# Mutational analysis of an antibody Fv modelled against CsbD

The starting design was an antibody Fv placed against helices and adjoining loops of the general stress protein CsbD from Bacteroidota. All structures and binding effects described here were computed, and none was measured.

Target sequence (possibly a single domain): MKEYELKIECSWDEVKEMLQEIEIDLTDEDLAYEQGQEKELLDRLSRKLNISVPEVKAWIESVSHNRGVAG

Starting design: VH: EVTLKESGPALVKPTQTLTLTCTFSGFDLNLPVAQAGWIRQPPGKALEWLANIDYKDNKYYNPSLKNRLTISKDTSKNQVVLTMTNMDPVDTATYYCAREFTKYFNVWGQGTMVTVSS VL: DIQMTQSPSSLSASVGDRVTITCLASEDIGIWLAWYQQKPGKAPKLLIYAADILESGVPSRFSGSGSGTDYTLTISSLQPEDFATYYCQQSDSDSWTFGGGTKVEIK

Backbone model:
Amino acid sequence: MKEYELKIECSWDEVKEMLQEIEIDLTDEDLAYEQGQEKELLDRLSRKLNISVPEVKAWIESVSHNRGVAG
Amino acid sequence: EVTLKESGPALVKPTQTLTLTCTFSGFDLNLPVAQAGWIRQPPGKALEWLANIDYKDNKYYNPSLKNRLTISKDTSKNQVVLTMTNMDPVDTATYYCAREFTKYFNVWGQGTMVTVSS
Amino acid sequence: DIQMTQSPSSLSASVGDRVTITCLASEDIGIWLAWYQQKPGKAPKLLIYAADILESGVPSRFSGSGSGTDYTLTISSLQPEDFATYYCQQSDSDSWTFGGGTKVEIK
Repeated sequence: MKEYELKIECSWDEVKEMLQEIEIDLTDEDLAYEQGQEKELLDRLSRKLNISVPEVKAWIESVSHNRGVAG
Repeated sequence: EVTLKESGPALVKPTQTLTLTCTFSGFDLNLPVAQAGWIRQPPGKALEWLANIDYKDNKYYNPSLKNRLTISKDTSKNQVVLTMTNMDPVDTATYYCAREFTKYFNVWGQGTMVTVSS
Repeated sequence: DIQMTQSPSSLSASVGDRVTITCLASEDIGIWLAWYQQKPGKAPKLLIYAADILESGVPSRFSGSGSGTDYTLTISSLQPEDFATYYCQQSDSDSWTFGGGTKVEIK
């Protein structure tokens, strides 16, 4: 499904660092991810943050794009 | 998609208590209302933050208005409620509710105009 | 309270102009700075969060920069739909504050 597609423009470690700076309660376990595990990641974060999967996707992609351009 | 709608009286008399309700609606995949805030804007003036409630039910208030404000939520109805006591004509403004995410307001209601007049 | 001083209070610009708007915080607020756009009769819309991250769906001509106490919103090439009032907002403290707004008007 398109809502579980995740476009990452920089390393996942860079994305994790920024997400944890923005939301200090996110743990490494919350952000565990390898390519192909998009559904598991997005569903887990959707439950933790109480926002929809499309909103989690949009958040991650915005952070990734900003860091990719900067880096 | 999540949308918010404010409801409550358009006209309030001085000294009365204002009660505003913010109803969340949209795509409902088990996403009860969890965090929101209230912001007001007097005609032609800047935005003023009033209160937030987070998903853990912690409540935060504008210190200059703290003794007049109460924020609460009813997750069974997807609603957040603001109560403001002892209304005065200077409180005439458009009142917005907004969904808070990570300390920013990413979704706003259309706002409701509240006039405080004798 | 953290005070947000926004400047200018208004400006006139032409389509295609580069526009900059500044916010000065009374103390260090780190990444906890957002920019909102508000058109007349409408609710504010989030443009930028965490000082420099573009909200989804916001055109790339908008950018944020700054750190510490000095923050800037830039519109690289002003479009007709960008004539609006812009607000900064800090969320570093438990008491959130908005700047006074900058009205961007057609010249």

The prefixes H: and L: mark the binder's heavy and light chains, and target residues have no prefix. Numbering is sequential along each chain.

In the starting model, CDR-H3 set H:F101 against L49, I51 and W59 and H:T102 against I22 and W59, while H:R99 formed a salt bridge with E55. CDR-H1 lay along the N50–S52 loop. The light chain met E21 and I22 through CDR-L1, W59 through framework residue L:Y49, and M18, I22, S62, V63 and N66 through CDR-L2.

## 1. H:Y55S

H:Y55S lowered predicted affinity relative to the starting design. The CDR-H2 tyrosine had only grazed D25, yet the serine variant could not be placed reliably on the target. So faint a contact did not readily explain the loss.

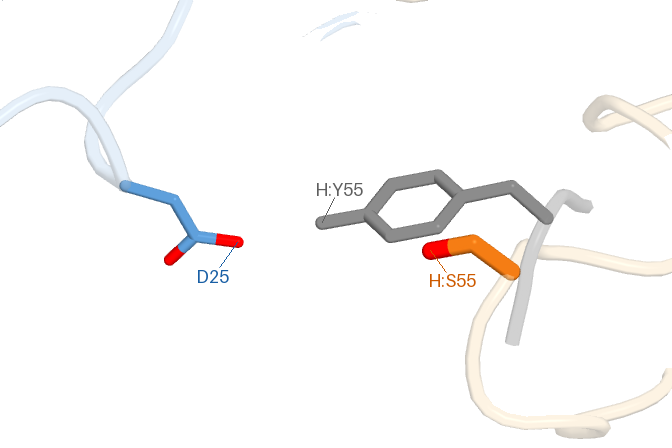
H:Y55S beside D25, with the old side chain in gray, the new one in orange and target residues in blue. In every panel, a dashed line is a polar contact in that particular model; some don't hold up in repeat predictions, and the text doesn't count them.

## 2. H:L31Q+H:A34G+L:W32N

H:L31Q+H:A34G+L:W32N underperformed the starting design in silico. H:L31 had rested on N50, I51 and S52, H:A34 on N50, and L:W32 on I22. The variant had no well-defined binding mode, perhaps because each mutation removed nonpolar surface.

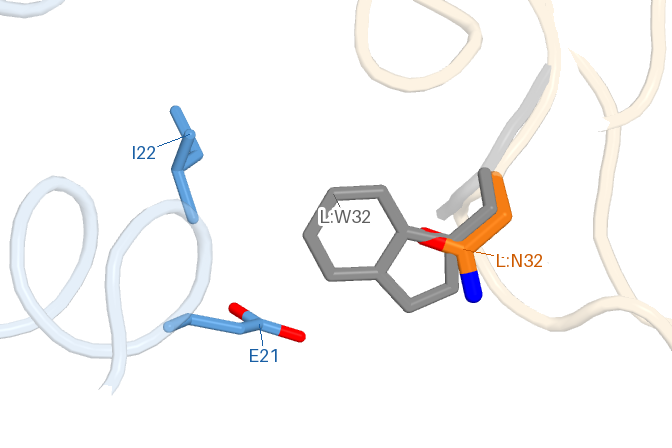
L:W32N near E21 and I22, with the variant overlaid on the earlier pose.

## 3. H:F101W

H:F101W was predicted to be damaging. The phenylalanine had fitted against L49, I51 and W59, whereas tryptophan left the pose uncertain. The larger indole may have been too bulky for this hydrophobic patch.

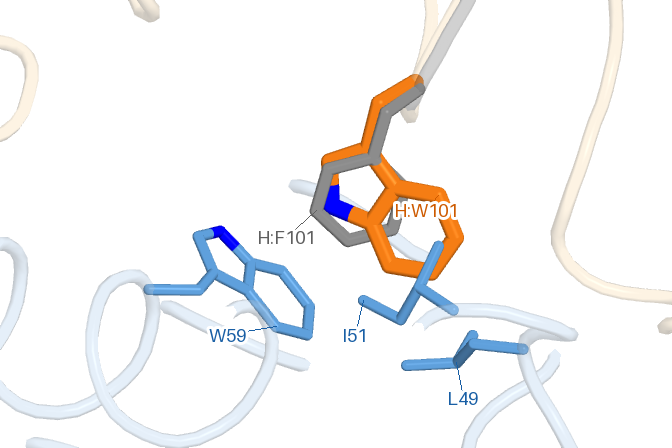
H:F101W with L49, I51 and W59, overlaid on the earlier pose.

## 4. H:L31T

The H:L31T variant was expected to be a weaker binder than the starting design. Leucine had lain along N50, I51 and S52, and no dependable pose emerged with threonine. A shorter, more polar side chain plausibly covered this loop less well.

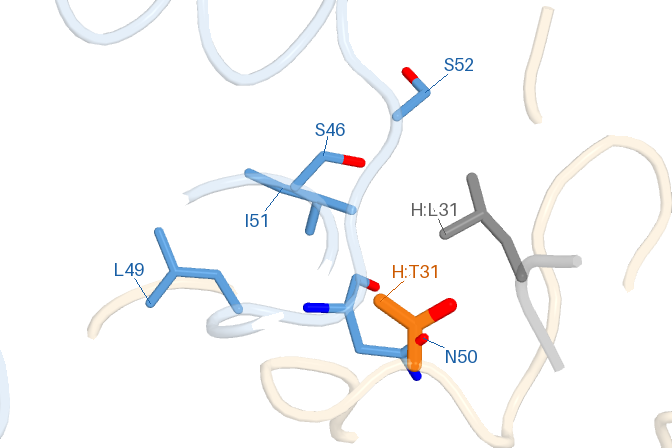
H:L31T near S46, L49, N50, I51 and S52, overlaid on the earlier pose.

## 5. H:V33N+H:Q35R

With H:V33N+H:Q35R, predicted affinity was much higher, and this variant became the best design so far. In CDR-H1, H:V33 had only brushed N50, and H:Q35 had scarcely reached L49. H:N33 now settled against N50, and H:R35 formed a salt bridge with E23. The L:L54 backbone also gained a hydrogen bond to S62. Pairing a long, positive side chain with an acidic loop was a plausible source of the gain, although neither mutation was tested alone.

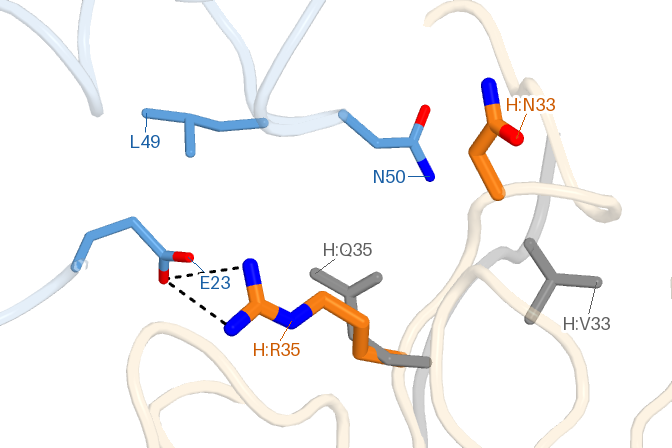
H:V33N+H:Q35R with E23, L49 and N50, with the old binder overlaid on the new pose.

## 6. H:Y104I

H:Y104I outperformed variant 5 in silico and was carried forward. Neither residue at this CDR-H3 position made persistent contact with the target, so the contacts did not account for the improvement.

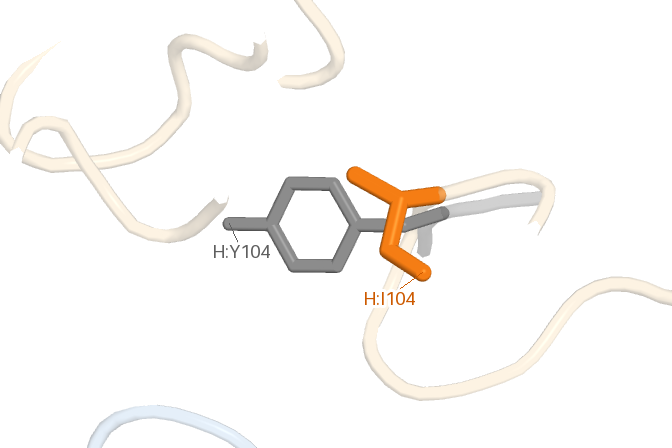
H:Y104I, with no target residue close enough to be drawn.

## 7. H:F27E+H:R35H+H:T102N

H:F27E+H:R35H+H:T102N gave much lower predicted affinity than variant 6. Previously, H:F27 had leaned on I51 and S52, H:R35 had paired with E23, and H:T102 had touched I22 and W59. The variant could not be positioned with confidence. Polar groups beside hydrophobic residues and the loss of the arginine's charge could both have contributed.

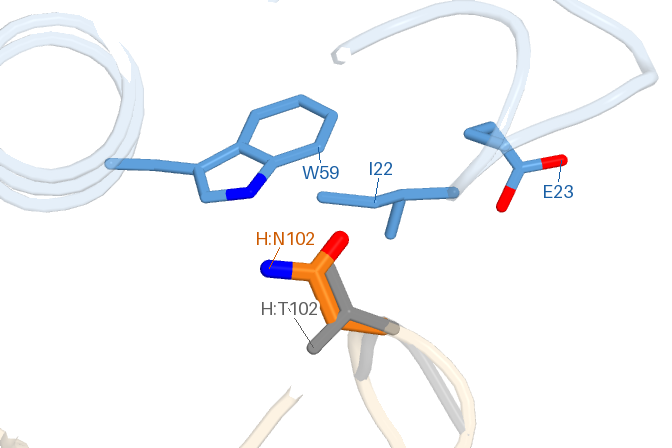
H:T102N with I22, E23 and W59.

## 8. L:W32N

On its own, L:W32N was predicted to be severely damaging. The CDR-L1 tryptophan had covered E21 and I22, while asparagine made no lasting contact. New packing of L:I31 on I22 and L:I53 on V63 did not compensate, suggesting that this helix needed the broad surface of the ring.

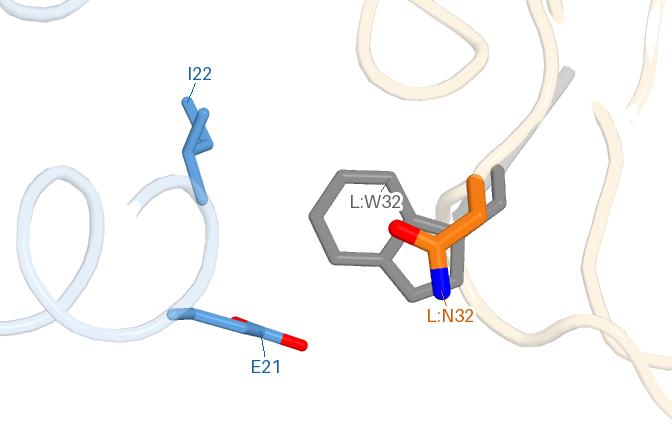
L:W32N beside E21 and I22.

## 9. H:L29Y+L:I53S

H:L29Y+L:I53S greatly underperformed variant 6 in silico. Tyrosine lost the contact that H:L29 had made with N50. Serine still reached N66 but, unlike L:I53, missed M18 and S62. L:D52 also lost its hydrogen bonds to N66, although L:Y49 gained packing against I22 and V63 and a hydrogen bond to S62. A looser CDR-L2 fit was one possible cause, but the mutations were not separated.

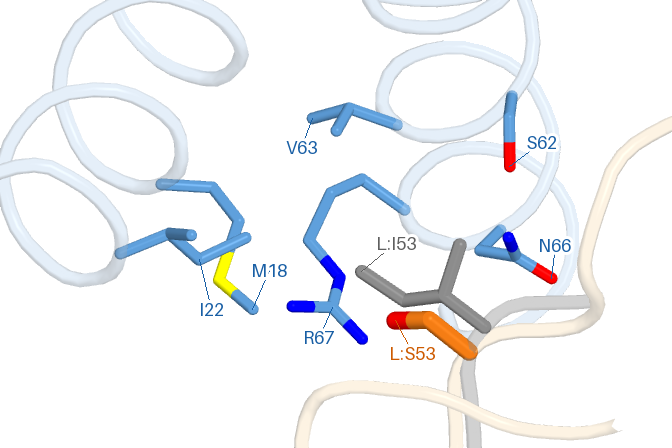
L:I53S with M18, I22, S62, V63, N66 and R67.

## 10. L:L54H

Predicted affinity was much lower with L:L54H. Histidine preserved this position's backbone hydrogen bond to S62, while on the other chain the H:N30 backbone lost its bond to N50. The local contacts did not explain so large an effect.

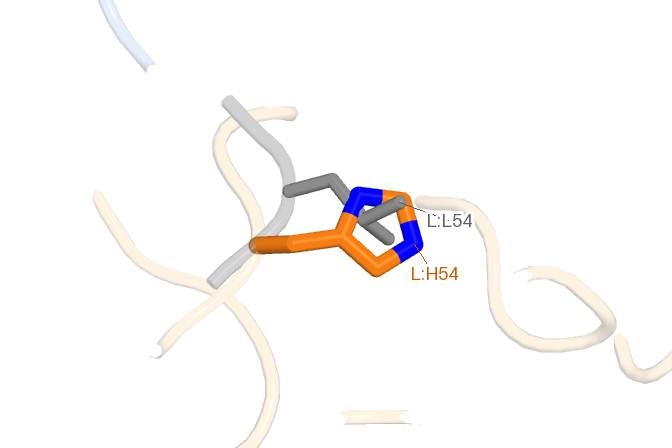
L:L54H, with no target residue near enough to be shown.

## 11. H:F27L+L:I31R+L:D52Y

The H:F27L+L:I31R+L:D52Y variant was expected to be a much weaker binder than the best design so far. H:F27 had contacted I51 and S52, L:I31 had rested on E21, and L:D52 had hydrogen-bonded to N66. The new pose was uncertain, so the loss could not be traced to one mutation. Placing an arginine near E21 did not rescue the combination.

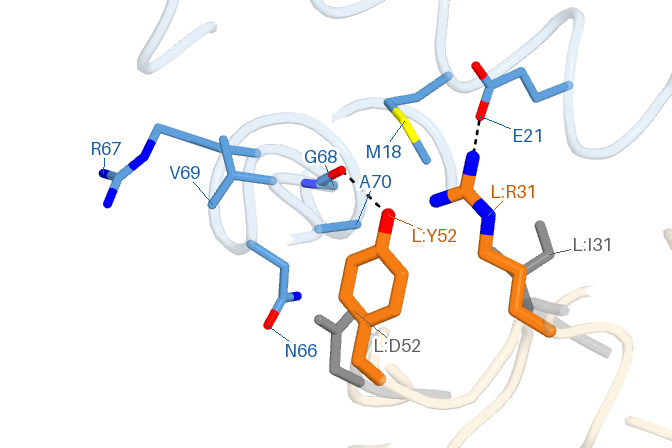
L:I31R+L:D52Y near M18, E21, N66 and R67.

## 12. H:K56R+L:W32N+L:D92Y

H:K56R+L:W32N+L:D92Y was predicted to be highly damaging. L:N32 again gave up the packing on E21 and I22, while L:I53 gained contact with V63. H:R56 lost the lysine's glancing contact with D25, and neither L:D92 nor L:Y92 engaged the target steadily. Given variant 8, removal of the tryptophan was probably sufficient to explain the result.

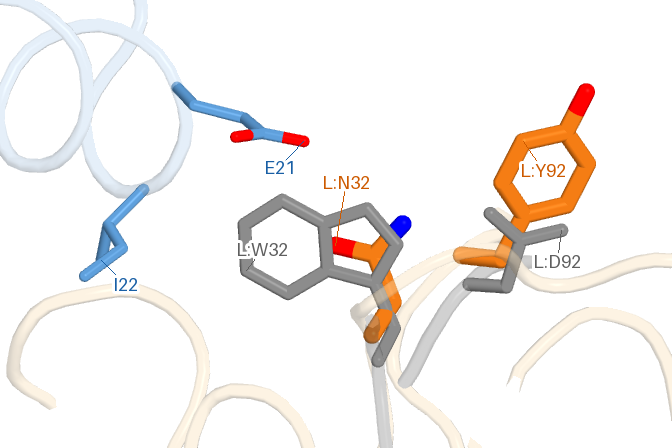
L:W32N+L:D92Y with E21 and I22.

## 13. H:A34H+H:T102Y

For H:A34H+H:T102Y, predicted affinity was far lower than for variant 6. H:Y102 kept I22 and W59 and additionally reached V63, while H:H34 skimmed L49, N50 and I51 where alanine had skimmed only N50. The pose shifted, however. L:I31 gained contact with N66, but H:N30 and H:N33 lost their interactions with N50, and H:F101 left L49. The larger side chains may have pushed the binder out of its earlier fit.

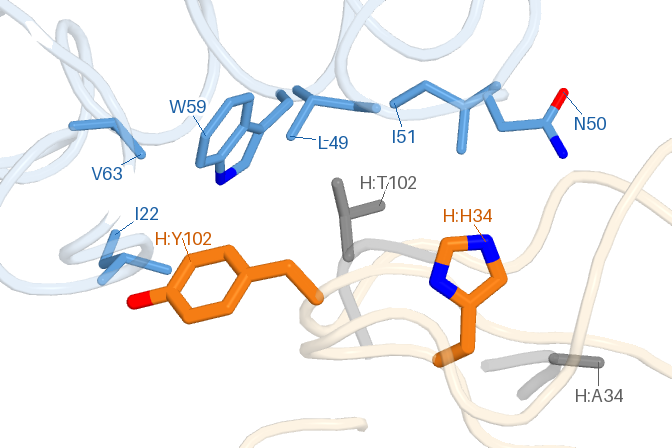
H:A34H+H:T102Y with I22, L49, N50, I51, W59 and V63, with the old binder overlaid on the new pose.

## 14. L:D52N

L:D52N underperformed the best design so far in silico. Asparagine retained the aspartate's hydrogen bonds to N66, and H:F27 gained contact with N50, but the L:L54 backbone bond to S62 disappeared. That loss, or the removal of a negative charge near R67, may have been responsible.

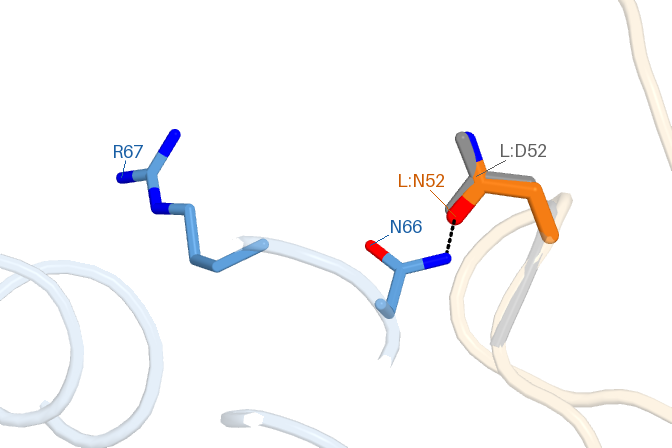
L:D52N beside N66 and R67.

## 15. H:L29F+L:I29V+L:Y49F

H:L29F+L:I29V+L:Y49F was predicted to be advantageous and replaced variant 6 as the best design so far. H:F29 maintained the contact with N50, and L:V29, like the isoleucine, had no stable target contact. L:F49 kept W59 and added S62, while L:I53 gained V63. Removing the tyrosine hydroxyl may have allowed closer packing on this helix, though no variant isolated that change.

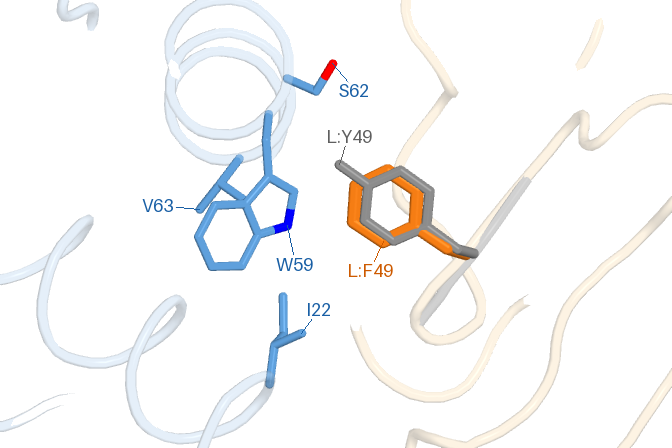
L:Y49F with I22, W59, S62 and V63.

## 16. H:R99H+L:I31T

H:R99H+L:I31T was expected to yield a much weaker binder than variant 15. H:R99 had formed the salt bridge with E55, and L:I31 had lain against E21. No reliable pose remained. Histidine, being shorter and mostly neutral, was probably a poor partner for E55, although the threonine may also have contributed.

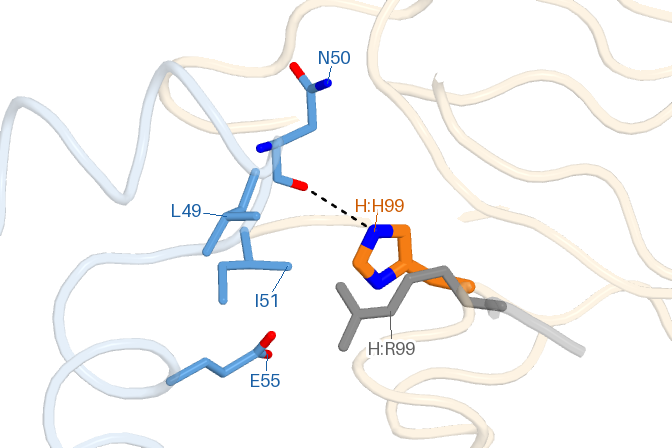
H:R99H with L49, N50, I51 and E55.

## 17. H:F101V+L:F49S

H:F101V+L:F49S underperformed variant 15 in silico by a wide margin. Valine retained I51 but lost L49 and W59, and serine no longer held W59 or S62. Both mutations withdrew an aromatic ring from W59, probably leaving the hydrophobic patch poorly covered.

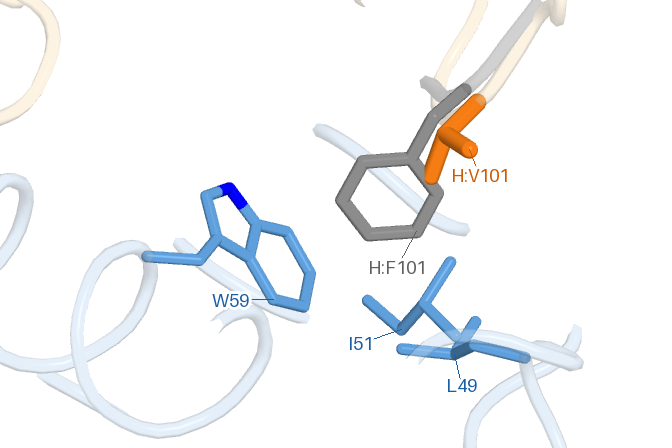
H:F101V with L49, I51 and W59.

## 18. H:N30T+H:R35N+L:I31K

H:N30T+H:R35N+L:I31K sharply lowered predicted affinity. The replaced residues had supplied a backbone hydrogen bond to N50, the salt bridge with E23 and packing on E21, respectively. The variant's placement was unresolved. Loss of the arginine's charge was a plausible cause but, as in variant 7, it came with other changes.

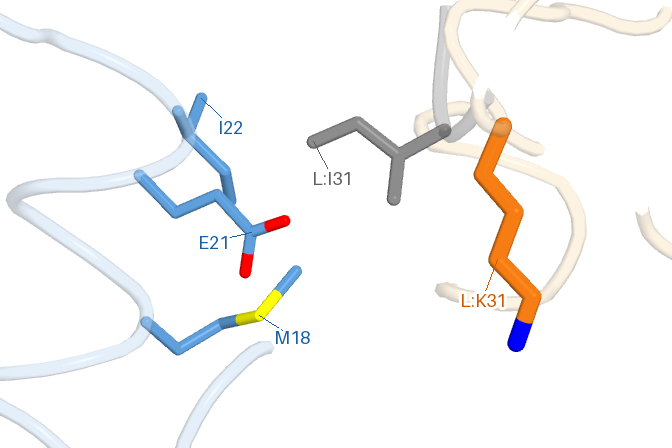
L:I31K near M18, E21 and I22, overlaid on the earlier pose.

## Final design and target preferences

Variant 15 was the best design overall, with much higher predicted affinity than the starting design and a confidently modelled interface. It carried H:L29F+H:V33N+H:Q35R+H:Y104I+L:I29V+L:Y49F.

Final design: VH: EVTLKESGPALVKPTQTLTLTCTFSGFDFNLPNARAGWIRQPPGKALEWLANIDYKDNKYYNPSLKNRLTISKDTSKNQVVLTMTNMDPVDTATYYCAREFTKIFNVWGQGTMVTVSS VL: DIQMTQSPSSLSASVGDRVTITCLASEDVGIWLAWYQQKPGKAPKLLIFAADILESGVPSRFSGSGSGTDYTLTISSLQPEDFATYYCQQSDSDSWTFGGGTKVEIK

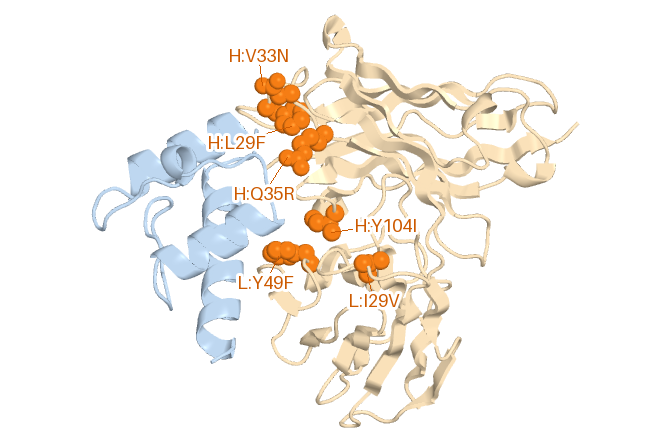
The final complex, with the target in pale blue, the binder in pale orange and side chains that differ from the start as orange spheres.

The predictions favored closely fitted nonpolar side chains over the target's hydrophobic residues. The clearest evidence supported phenylalanine at H:101, against L49, I51 and W59, and tryptophan at L:32, against I22. Combined mutations also pointed to phenylalanine at L:49, isoleucine at L:53 and L:31, and a compact threonine at H:102.

Around this core, the favored design paired H:R35 with E23 and H:R99 with E55. H:Y55 hydrogen-bonded to D25 and L:D52 to N66, while the backbones of H:N30 and L:L54 held N50 and S62. Isoleucine was preferred to tyrosine at H:104, and leucine to histidine at L:54, for reasons the contacts did not reveal.

The predictions argued against shrinking the interface aromatics, making nonpolar contact residues polar, adding bulk at H:101 or H:102, neutralizing L:D52, or replacing either salt-bridging arginine.